A nanobody against an Aquimonas anti-anti-sigma regulatory factor

The starting design was a 124-residue nanobody (VHH) that had no reliably modelled position on its target, an anti-anti-sigma regulatory factor (antagonist of anti-sigma factor) from Aquimonas. All structures and outcomes described here were computed, and none was tested by experiment.

Target sequence: MSTIQIPEDLGIEAAEPLLEQLRGLAKGKKPLKLDGSKVSRLHAASLQVLAALVLQRRGAGLETQIENPSDEFKAAARISGLGGLFGWSSP

Starting nanobody: QVQLQESGGGLVQAGGSLRLSCTVSGRTGRNYLLGWFRQAAGKGREFVAAMFPEIGMTYHTDSVKGRFTISKDSAKNTMYLQMNSLKPEDTAVYYCAHTDSAESYDDPSNYDNWGQGTQVTVSS

The predicted pose of the binder on its target:
């Protein structure tokens, strides 16, 4: 089982391509693990795409986890109230 | 129709490095996946690495993690597999593969288009 490496730059321009690429992964039945350790630029739109992936898969009973979040990733999730969804820390 | 062509294989000593290239031509969907697989003599095709080229999300099997890196040239339709710290057990024919819709990136049966393969031989 391999962990998916989230790329470093997820600015506003990345949100639409990210959504399109993750749509296929959202359909997969295997547990999905993503590594957030390299994320250095994360726009709220791209964060919402990642949150939607997690919500959709968990609603279908499919294991989904974003692991090893960078400080930038944690900060963006905290500001947006999404830390609880990702399972990292309390709001 | 998507067509794939590998290059860059060859003979190298253990501990050495090679970079494989995969040129992708033809029409792809926006949510497509490119992968590297390898086949040692007498074995099936084994997952090595994959990526979603548009955004750059990547996957590597555990046995090559930290040694092999999948990437794409931003100006070309070319995917690469940089192979460092090569071991004799990495000897195989390496194939690149493509699918427009993959639920399982590490299963060769889910890929629709394949290259012809390039031989990598690592001597001890």
């Amino acid at each position: 089982m391999s962990t998916i490496q989230i790329p470093e730059d997820l600015g506003i321009e990345a949100a639409e391509p990210l959504l399109e690429q993750l749509r296929g992964l959202a359909k997969g039945k295997k547990p999905l693990k993503l590594d957030g350790s390299k994320v250095s630029r994360l726009h709220a739109a791209s964060l919402q795409v990642l949150a939607a992936l997690v919500l959709q898969r968990r609603g279908a009973g499919l294991e989904t986890q974003i692991e090893n979040p960078s400080d930038e990733f944690k900060a963006a999730a905290r500001i947006s109230g999404l830390g609880g969804l990702f399972g990292w820390s309390s709001p | 129709q998507v067509q794939l062509q590998e290059s860059g294989g060859g003979l190298v000593q253990a501990g050495g490095s090679l970079r494989l290239s995969c040129t992708v031509s033809g029409r792809t969907g926006r949510n497509y996946l490119l992968g590297w697989f390898r086949q040692a003599a007498g074995k099936g095709r084994e997952f090595v690495a994959a990526m979603f080229p548009e955004i750059g999300m990547t996957y590597h099997t555990d046995s090559v993690k930290g040694r092999f890196t999948i990437s794409k040239d931003s100006a070309k339709n070319t995917m690469y597999l940089q192979m460092n710290s090569l071991k004799p057990e990495d000897t195989a024919v390496y194939y690149c593969a493509h699918t427009d819709s993959a639920e399982s990136y590490d299963d060769p049966s889910n890929y629709d288009n394949w290259g012809q393969g390039t031989q990598v031989t690592v001597s001890s």

Residues are numbered sequentially along each chain, not by an antibody numbering scheme. Every edit was made in the binder, and each trial was built on and compared with the best design up to that point, called the current lead.

Trial 1. M57E, in CDR2, produced weaker predicted binding. The edit replaced a flexible, nonpolar side chain with a negatively charged one. Neither version could be placed on the target with confidence, so no particular contact accounted for the decline, and the starting design remained the current lead.

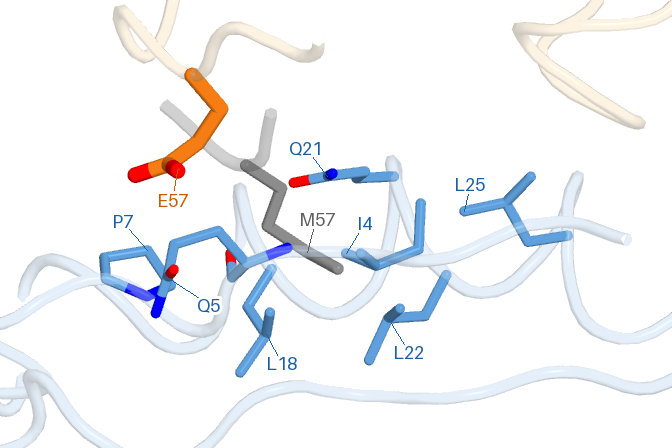
M57E near target residues I4, P7, L18 and L22, with the old side chain in gray, the new one in orange and the target's residues in blue. In every panel, a dashed line is a polar contact in that particular model; the discussion ignores those that don't recur across predictions.

Trial 2. The M57E/D106L change seemed to hurt predicted binding. It paired the same CDR2 glutamate with the removal of a negative charge from CDR3. The binding position remained uncertain. Since M57E had already fared worse alone, the result said little about D106L, and neither edit was kept.

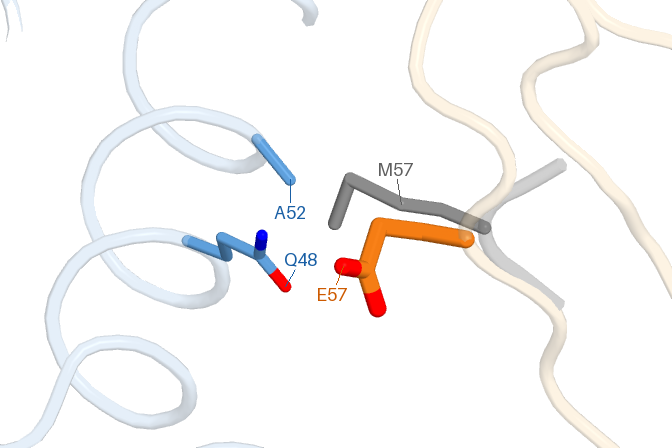
M57E with target residues Q48 and A52, the old binder laid onto the new pose.

Trial 3. F52Y/E103L was predicted to be detrimental to binding relative to the current lead. The first edit added a hydroxyl to an aromatic ring in CDR2, and the second exchanged a CDR3 acid for a hydrophobic side chain. With no dependable model of the complex, the loss could not be assigned to either, and both were dropped.

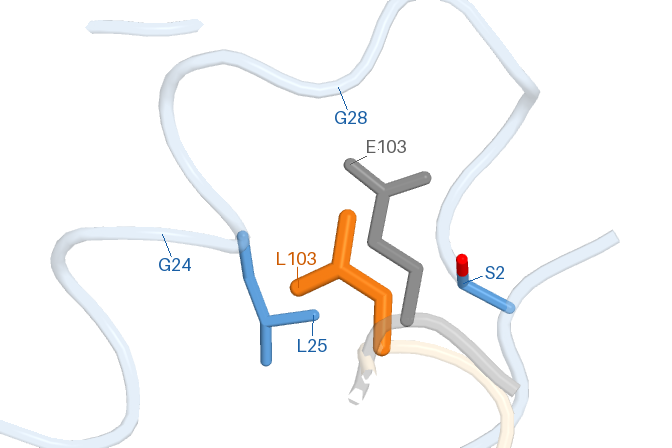
E103L with target residues G24, L25 and G28, the old binder laid onto the new pose.

Trial 4. When Y105F was made, predicted binding stayed about where it was. This CDR3 edit retained the ring and removed only its hydroxyl. The binder still had no settled position, so the tie was weak evidence about what the hydroxyl might do in a formed interface. Y105 was retained.

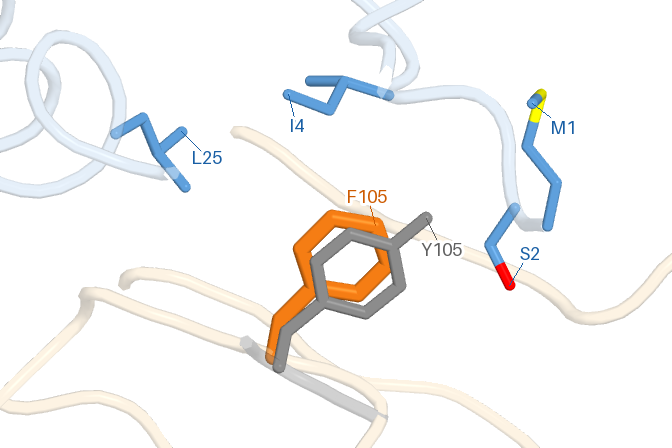
Y105F with target residues M1, S2, I4 and L25.

Trial 5. The binder bearing E103N/D106G underperformed the current lead in the predictions. Both edits removed negative charge from CDR3, and the glycine would also be expected to loosen the backbone. Either effect might have mattered, but there were no trustworthy contacts to distinguish them. Both acids stayed in place.

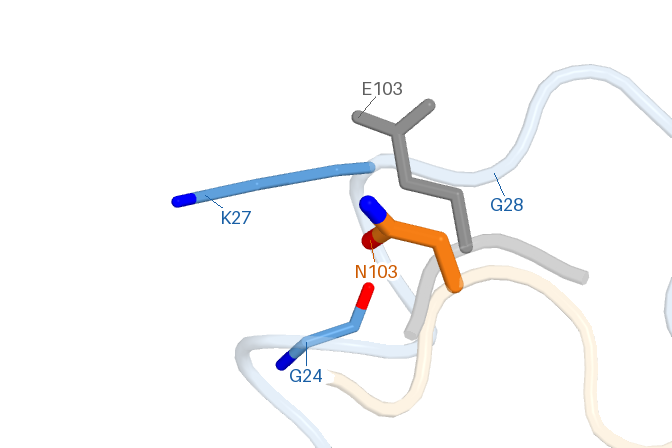
E103N with target residues G24, K27 and G28.

Trial 6. Relative to the current lead, I55S/T58D was predicted to bind worse. In CDR2, a branched hydrophobic residue became small and polar, while a nearby threonine became an acid. The placement on the target was again unresolved, leaving the cause open, and the pair was discarded.

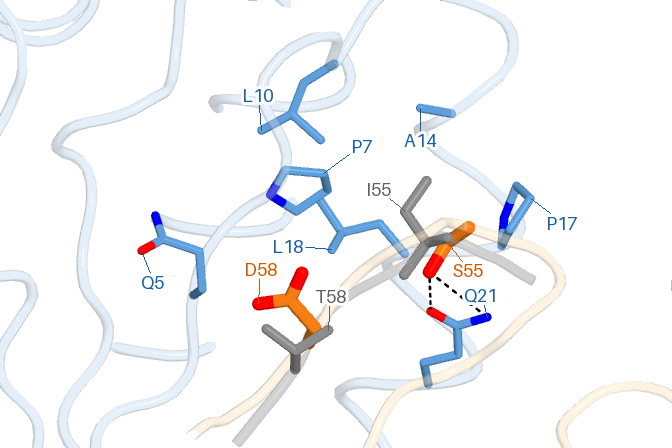
I55S/T58D with target residues Q5, P7, A14, P17, L18 and Q21.

Trial 7. S101W left predicted binding essentially unaltered. Although it put a large aromatic side chain in place of a small polar one in CDR3, the binder did not settle into a credible position. Added hydrophobic bulk at this site was apparently not enough to anchor it, and the edit was not adopted.

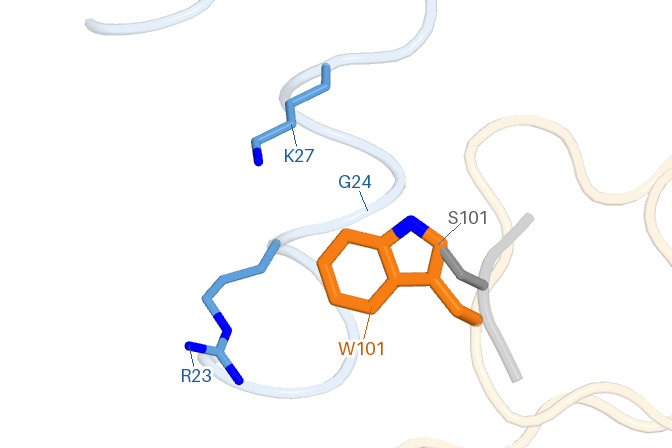
S101W with target residues R23, G24 and K27.

Trial 8. The F52L/Y59L change seemed to do little for predicted binding. The model did now define contacts for these CDR2 positions, with binder L52 resting against target Q21 and binder L59 against target I4. This located the binder beside a target helix and the N-terminal segment, but brought no overall advantage, so the starting design remained the current lead.

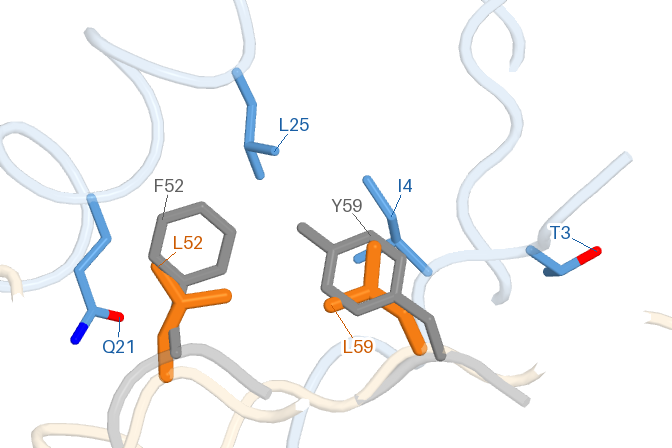
F52L/Y59L with target residues T3, I4, Q21 and L25.

Trial 9. F52W was predicted to be beneficial for binding. Whereas the phenylalanine version had no reliable placement, binder W52 lay against target I4, Q21 and L25. The larger indole ring plausibly bridged the N-terminal segment and the helix, covering more nonpolar surface than the smaller residues tried here could reach. As the only edit, it could be credited with the gain, and this design became the current lead.

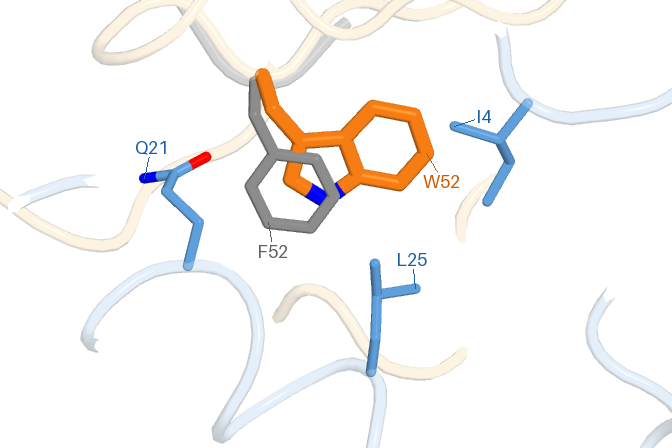
F52W with target residues I4, Q21 and L25.

Trial 10. With A102L in CDR3, predicted binding stayed roughly level. Binder A102 had lain against target G24, whereas L102 leaned on target Q21 and hydrogen-bonded to it through the backbone, and the binder as a whole shifted. Binder W52 gained contact with target P17 and L18, and binder M57 with target P7. In exchange, binder I55 lost target L18, binder M57 lost target L22, and binder Y59 lost target S2. The gains and losses appeared to cancel, and the edit was not kept.

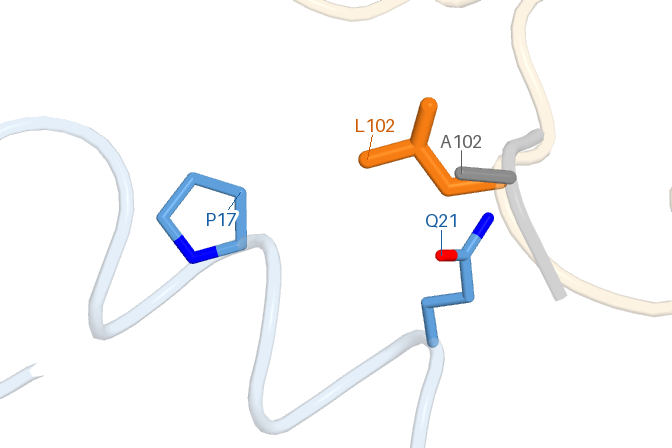
A102L with target residues P17 and Q21, the old binder laid onto the new pose.

Trial 11. The binder bearing P53T/A102F outperformed the current lead by a large predicted margin. In CDR2, P53 had only grazed target Q21, but T53 formed a backbone hydrogen bond to it; unlike proline, threonine has a backbone NH available. In CDR3, position 102 traded the alanine's contact with target G24 for a phenyl ring lying against target E20 and Q21. Binder N31, in CDR1, also gained contact with target P17 and hydrogen bonds to the P17 backbone and to target E20. All three CDRs thus converged on one stretch of helix. This trial could not divide the credit between the edits, and both were carried forward.

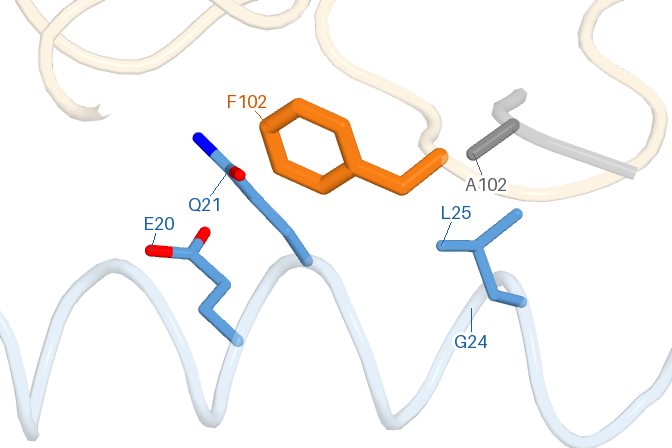
A102F with target residues E20, Q21, G24 and L25.

Trial 12. Relative to the current lead, T58L was predicted to bind far worse. Binder T58 had made a backbone-to-backbone hydrogen bond with target Q5, and with leucine the complex could no longer be modelled confidently. Because that bond did not involve the side chain, the contacts did not directly explain the loss. Threonine, being branched close to the backbone, may have favored the extended shape needed for the pairing. It was retained.

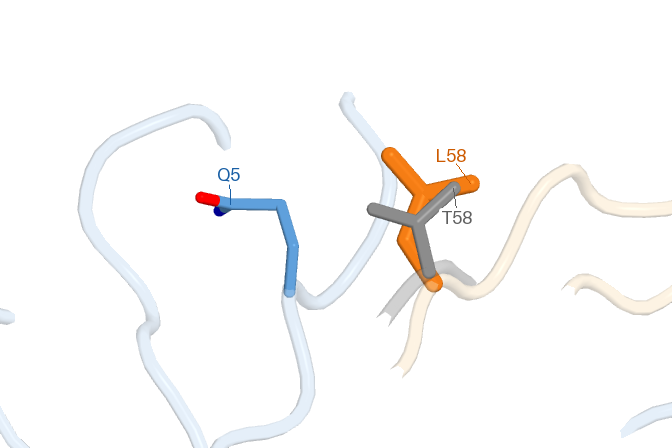
T58L with target residue Q5.

Trial 13. I55W produced much weaker predicted binding. Binder I55 had nestled among target P7, A14, P17, L18 and Q21, and the tryptophan version lost its defined position. This largely hydrophobic recess probably suited a compact branched side chain and had no room for an indole. The earlier decline with I55S/T58D was compatible with a need for nonpolar filling, though it did not isolate one. I55 stayed.

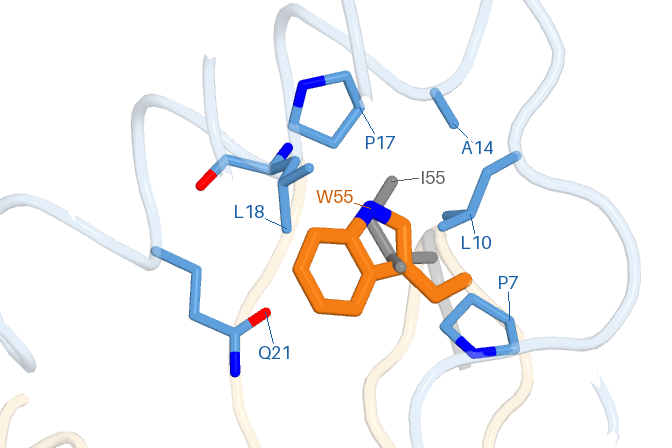
I55W with target residues P7, A14, P17, L18 and Q21.

Trial 14. The Y59D/Y105F change seemed to hurt predicted binding severely. Binder Y59 had stretched along target S2, T3 and I4, whereas D59 hydrogen-bonded to S2 and retained packing only with I4. Binder F105 touched target L25 just as Y105 had. Elsewhere, the backbone hydrogen bonds from binder T53 to target Q21 and from binder H60 to target S2 disappeared, as did the contact of binder M57 with target L18. Loss of the ring at 59 was the likelier cause, but Y105F had been tested alone only before the binder had a defined position. Neither edit was kept.

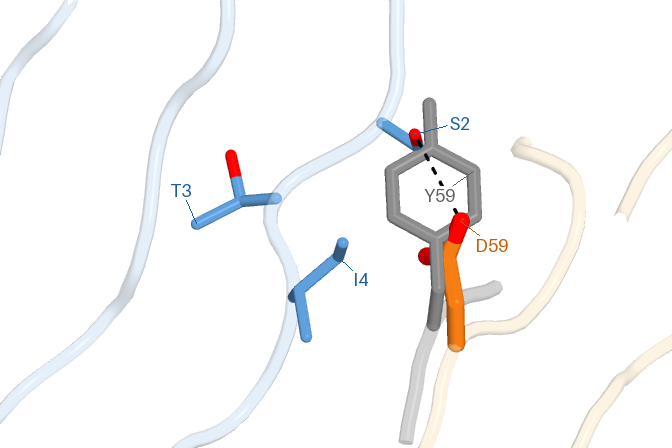
Y59D with target residues S2, T3 and I4.

Trial 15. D106R was predicted to be strongly detrimental to binding. Binder D106, in CDR3, had formed a salt bridge with target K30, and after the edit no reliable arrangement of the complex remained. Reversing the charge presumably turned attraction to that lysine into repulsion. The poorer results in trials 2 and 5, which also removed this acid, were consistent with its importance but involved other edits. D106 was retained.

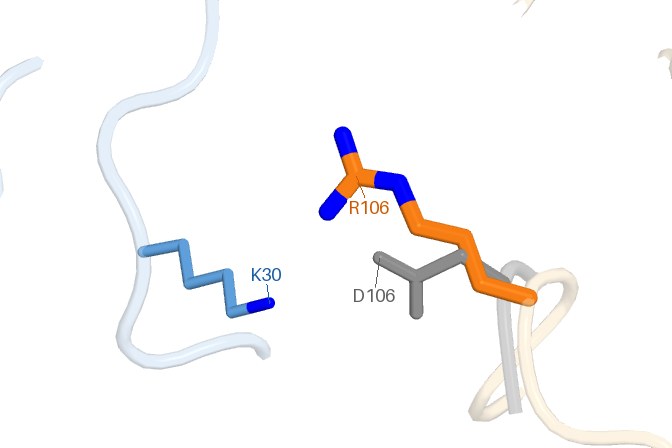
D106R with target residue K30.

Trial 16. When N31D/Y59W was made, predicted binding fell sharply. Binder N31 had lain against target P17 and Q21, with hydrogen bonds to the P17 backbone, E20 and Q21, while binder Y59 had covered target S2 to I4. The edited binder could not be placed with confidence. Aspartate lacks the amide donor of asparagine and might have been repelled by target E20, and tryptophan might have crowded the N-terminal segment. Either could have sufficed, and both edits were dropped.

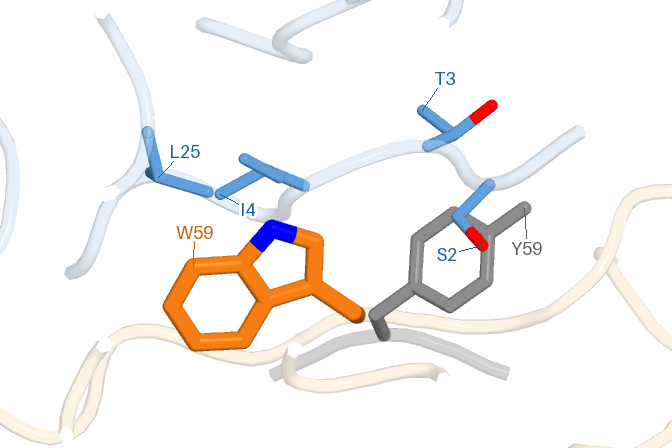
Y59W with target residues S2, T3, I4 and L25.

Trial 17. The binder bearing F102L fell far short of the current lead in the predictions. Leucine still met target E20 and Q21, but binder N31 lost its packing with target P17 and its hydrogen bond to target Q21, and binder T53 lost its backbone bond to Q21. The flat ring may therefore have held the neighboring loops in register against the helix in a way leucine could not. This agreed with the lack of benefit from A102L and supported a real role for the phenylalanine, which was kept.

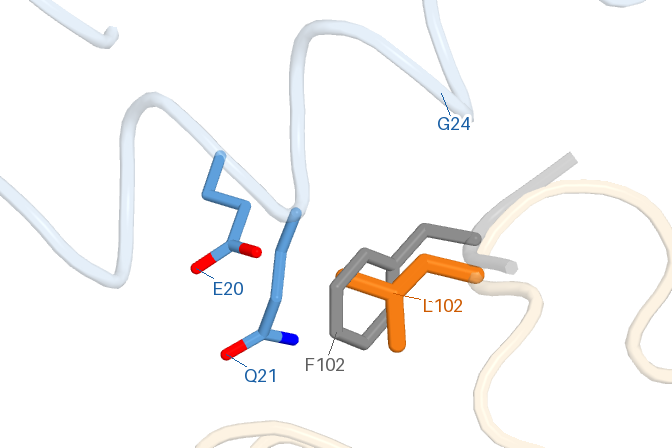
F102L with target residues E20, Q21 and G24.

Trial 18. Relative to the current lead, F102W was predicted to bind much worse. The phenyl ring had fitted against target E20 and Q21, whereas the indole left the binding position uncertain. Aromatic character alone was evidently insufficient. Taken with the leucine results, this suggested a site selective for both shape and size, and F102 again stayed.

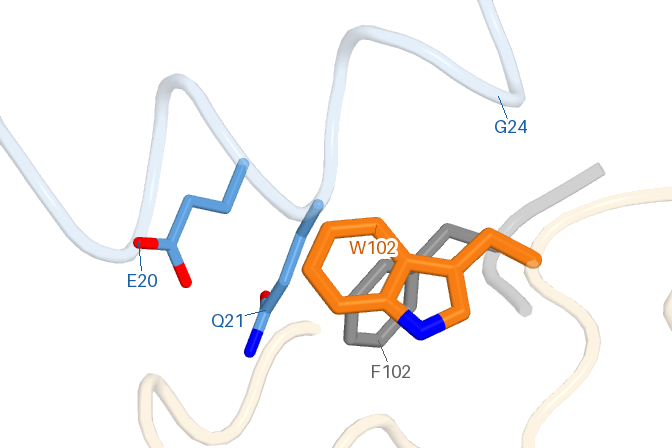
F102W with target residues E20, Q21 and G24.

Trial 19. G56S, in CDR2, produced tighter predicted binding. Serine, like the glycine before it, only brushed target Q5 and P7. Binder I55 gained a backbone hydrogen bond to target Q21 as binder T53 lost its own, while contacts between binder N31 and target P17 (side-chain packing) and between binder M57 and target L18 were also lost. These exchanges did not clearly explain the improvement, although serine may have restricted the loop to a favorable shape. The edit was carried forward.

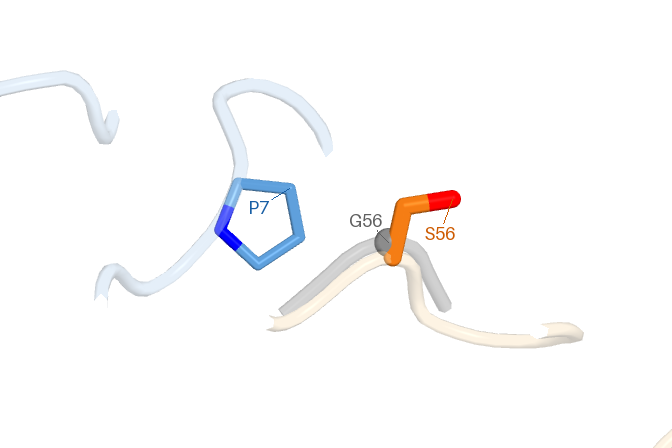
G56S with target residue P7.

The best design overall carried F52W/P53T/G56S/A102F. It was predicted to bind far better than the starting design, and its interface was modelled with confidence.

Final nanobody: QVQLQESGGGLVQAGGSLRLSCTVSGRTGRNYLLGWFRQAAGKGREFVAAMWTEISMTYHTDSVKGRFTISKDSAKNTMYLQMNSLKPEDTAVYYCAHTDSFESYDDPSNYDNWGQGTQVTVSS

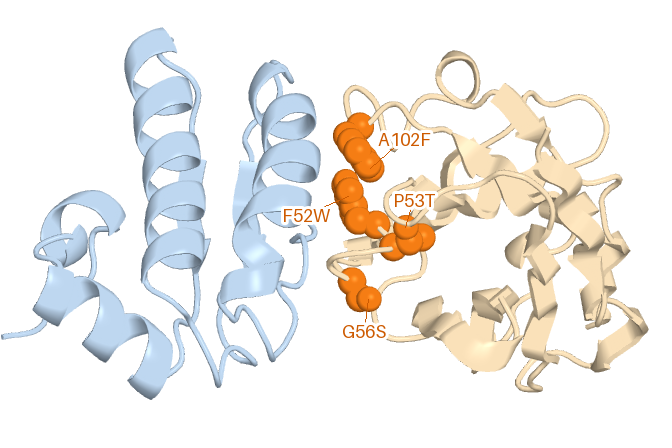
The whole final complex, with the target in pale blue, the binder in pale orange and the side chains that differ from the start as orange spheres.

The predictions favored a binder that covered both the target's helical face, from A14 to K27, and its N-terminal segment, with CDR2 between them. There they favored a broad tryptophan at binder position 52, spanning target I4, Q21 and L25, and a compact isoleucine at 55, in the recess around target P7 and L18. Nonpolar M57 lay against target I4 and L22. Threonine at 58 supported backbone pairing with target Q5, and tyrosine at 59 lay along target S2 to I4, with binder framework residues H60, D62 and K65 extending the interface at the N-terminus. Serine was preferred to glycine at 56, while the separate value of T53 was not established.

On the helix, the predictions favored phenylalanine at binder position 102 against target E20 and Q21, and a neutral amide at 31 that could hydrogen-bond to target E20 and the P17 backbone. Binder Y105 covered target L25, and the acids at binder positions 103 and 106 formed salt bridges with target K27 and K30, respectively.

The predictions disfavored tryptophan at binder positions 55 and 102, leucine at 58 or in place of F102, glutamate at 57 and arginine at 106. Replacing N31 or Y59 also looked risky, though those edits were tested only in pairs. Overall, they favored side chains matched in size, shape and charge to each site, since the same tryptophan that helped at 52 was costly at 55 and 102.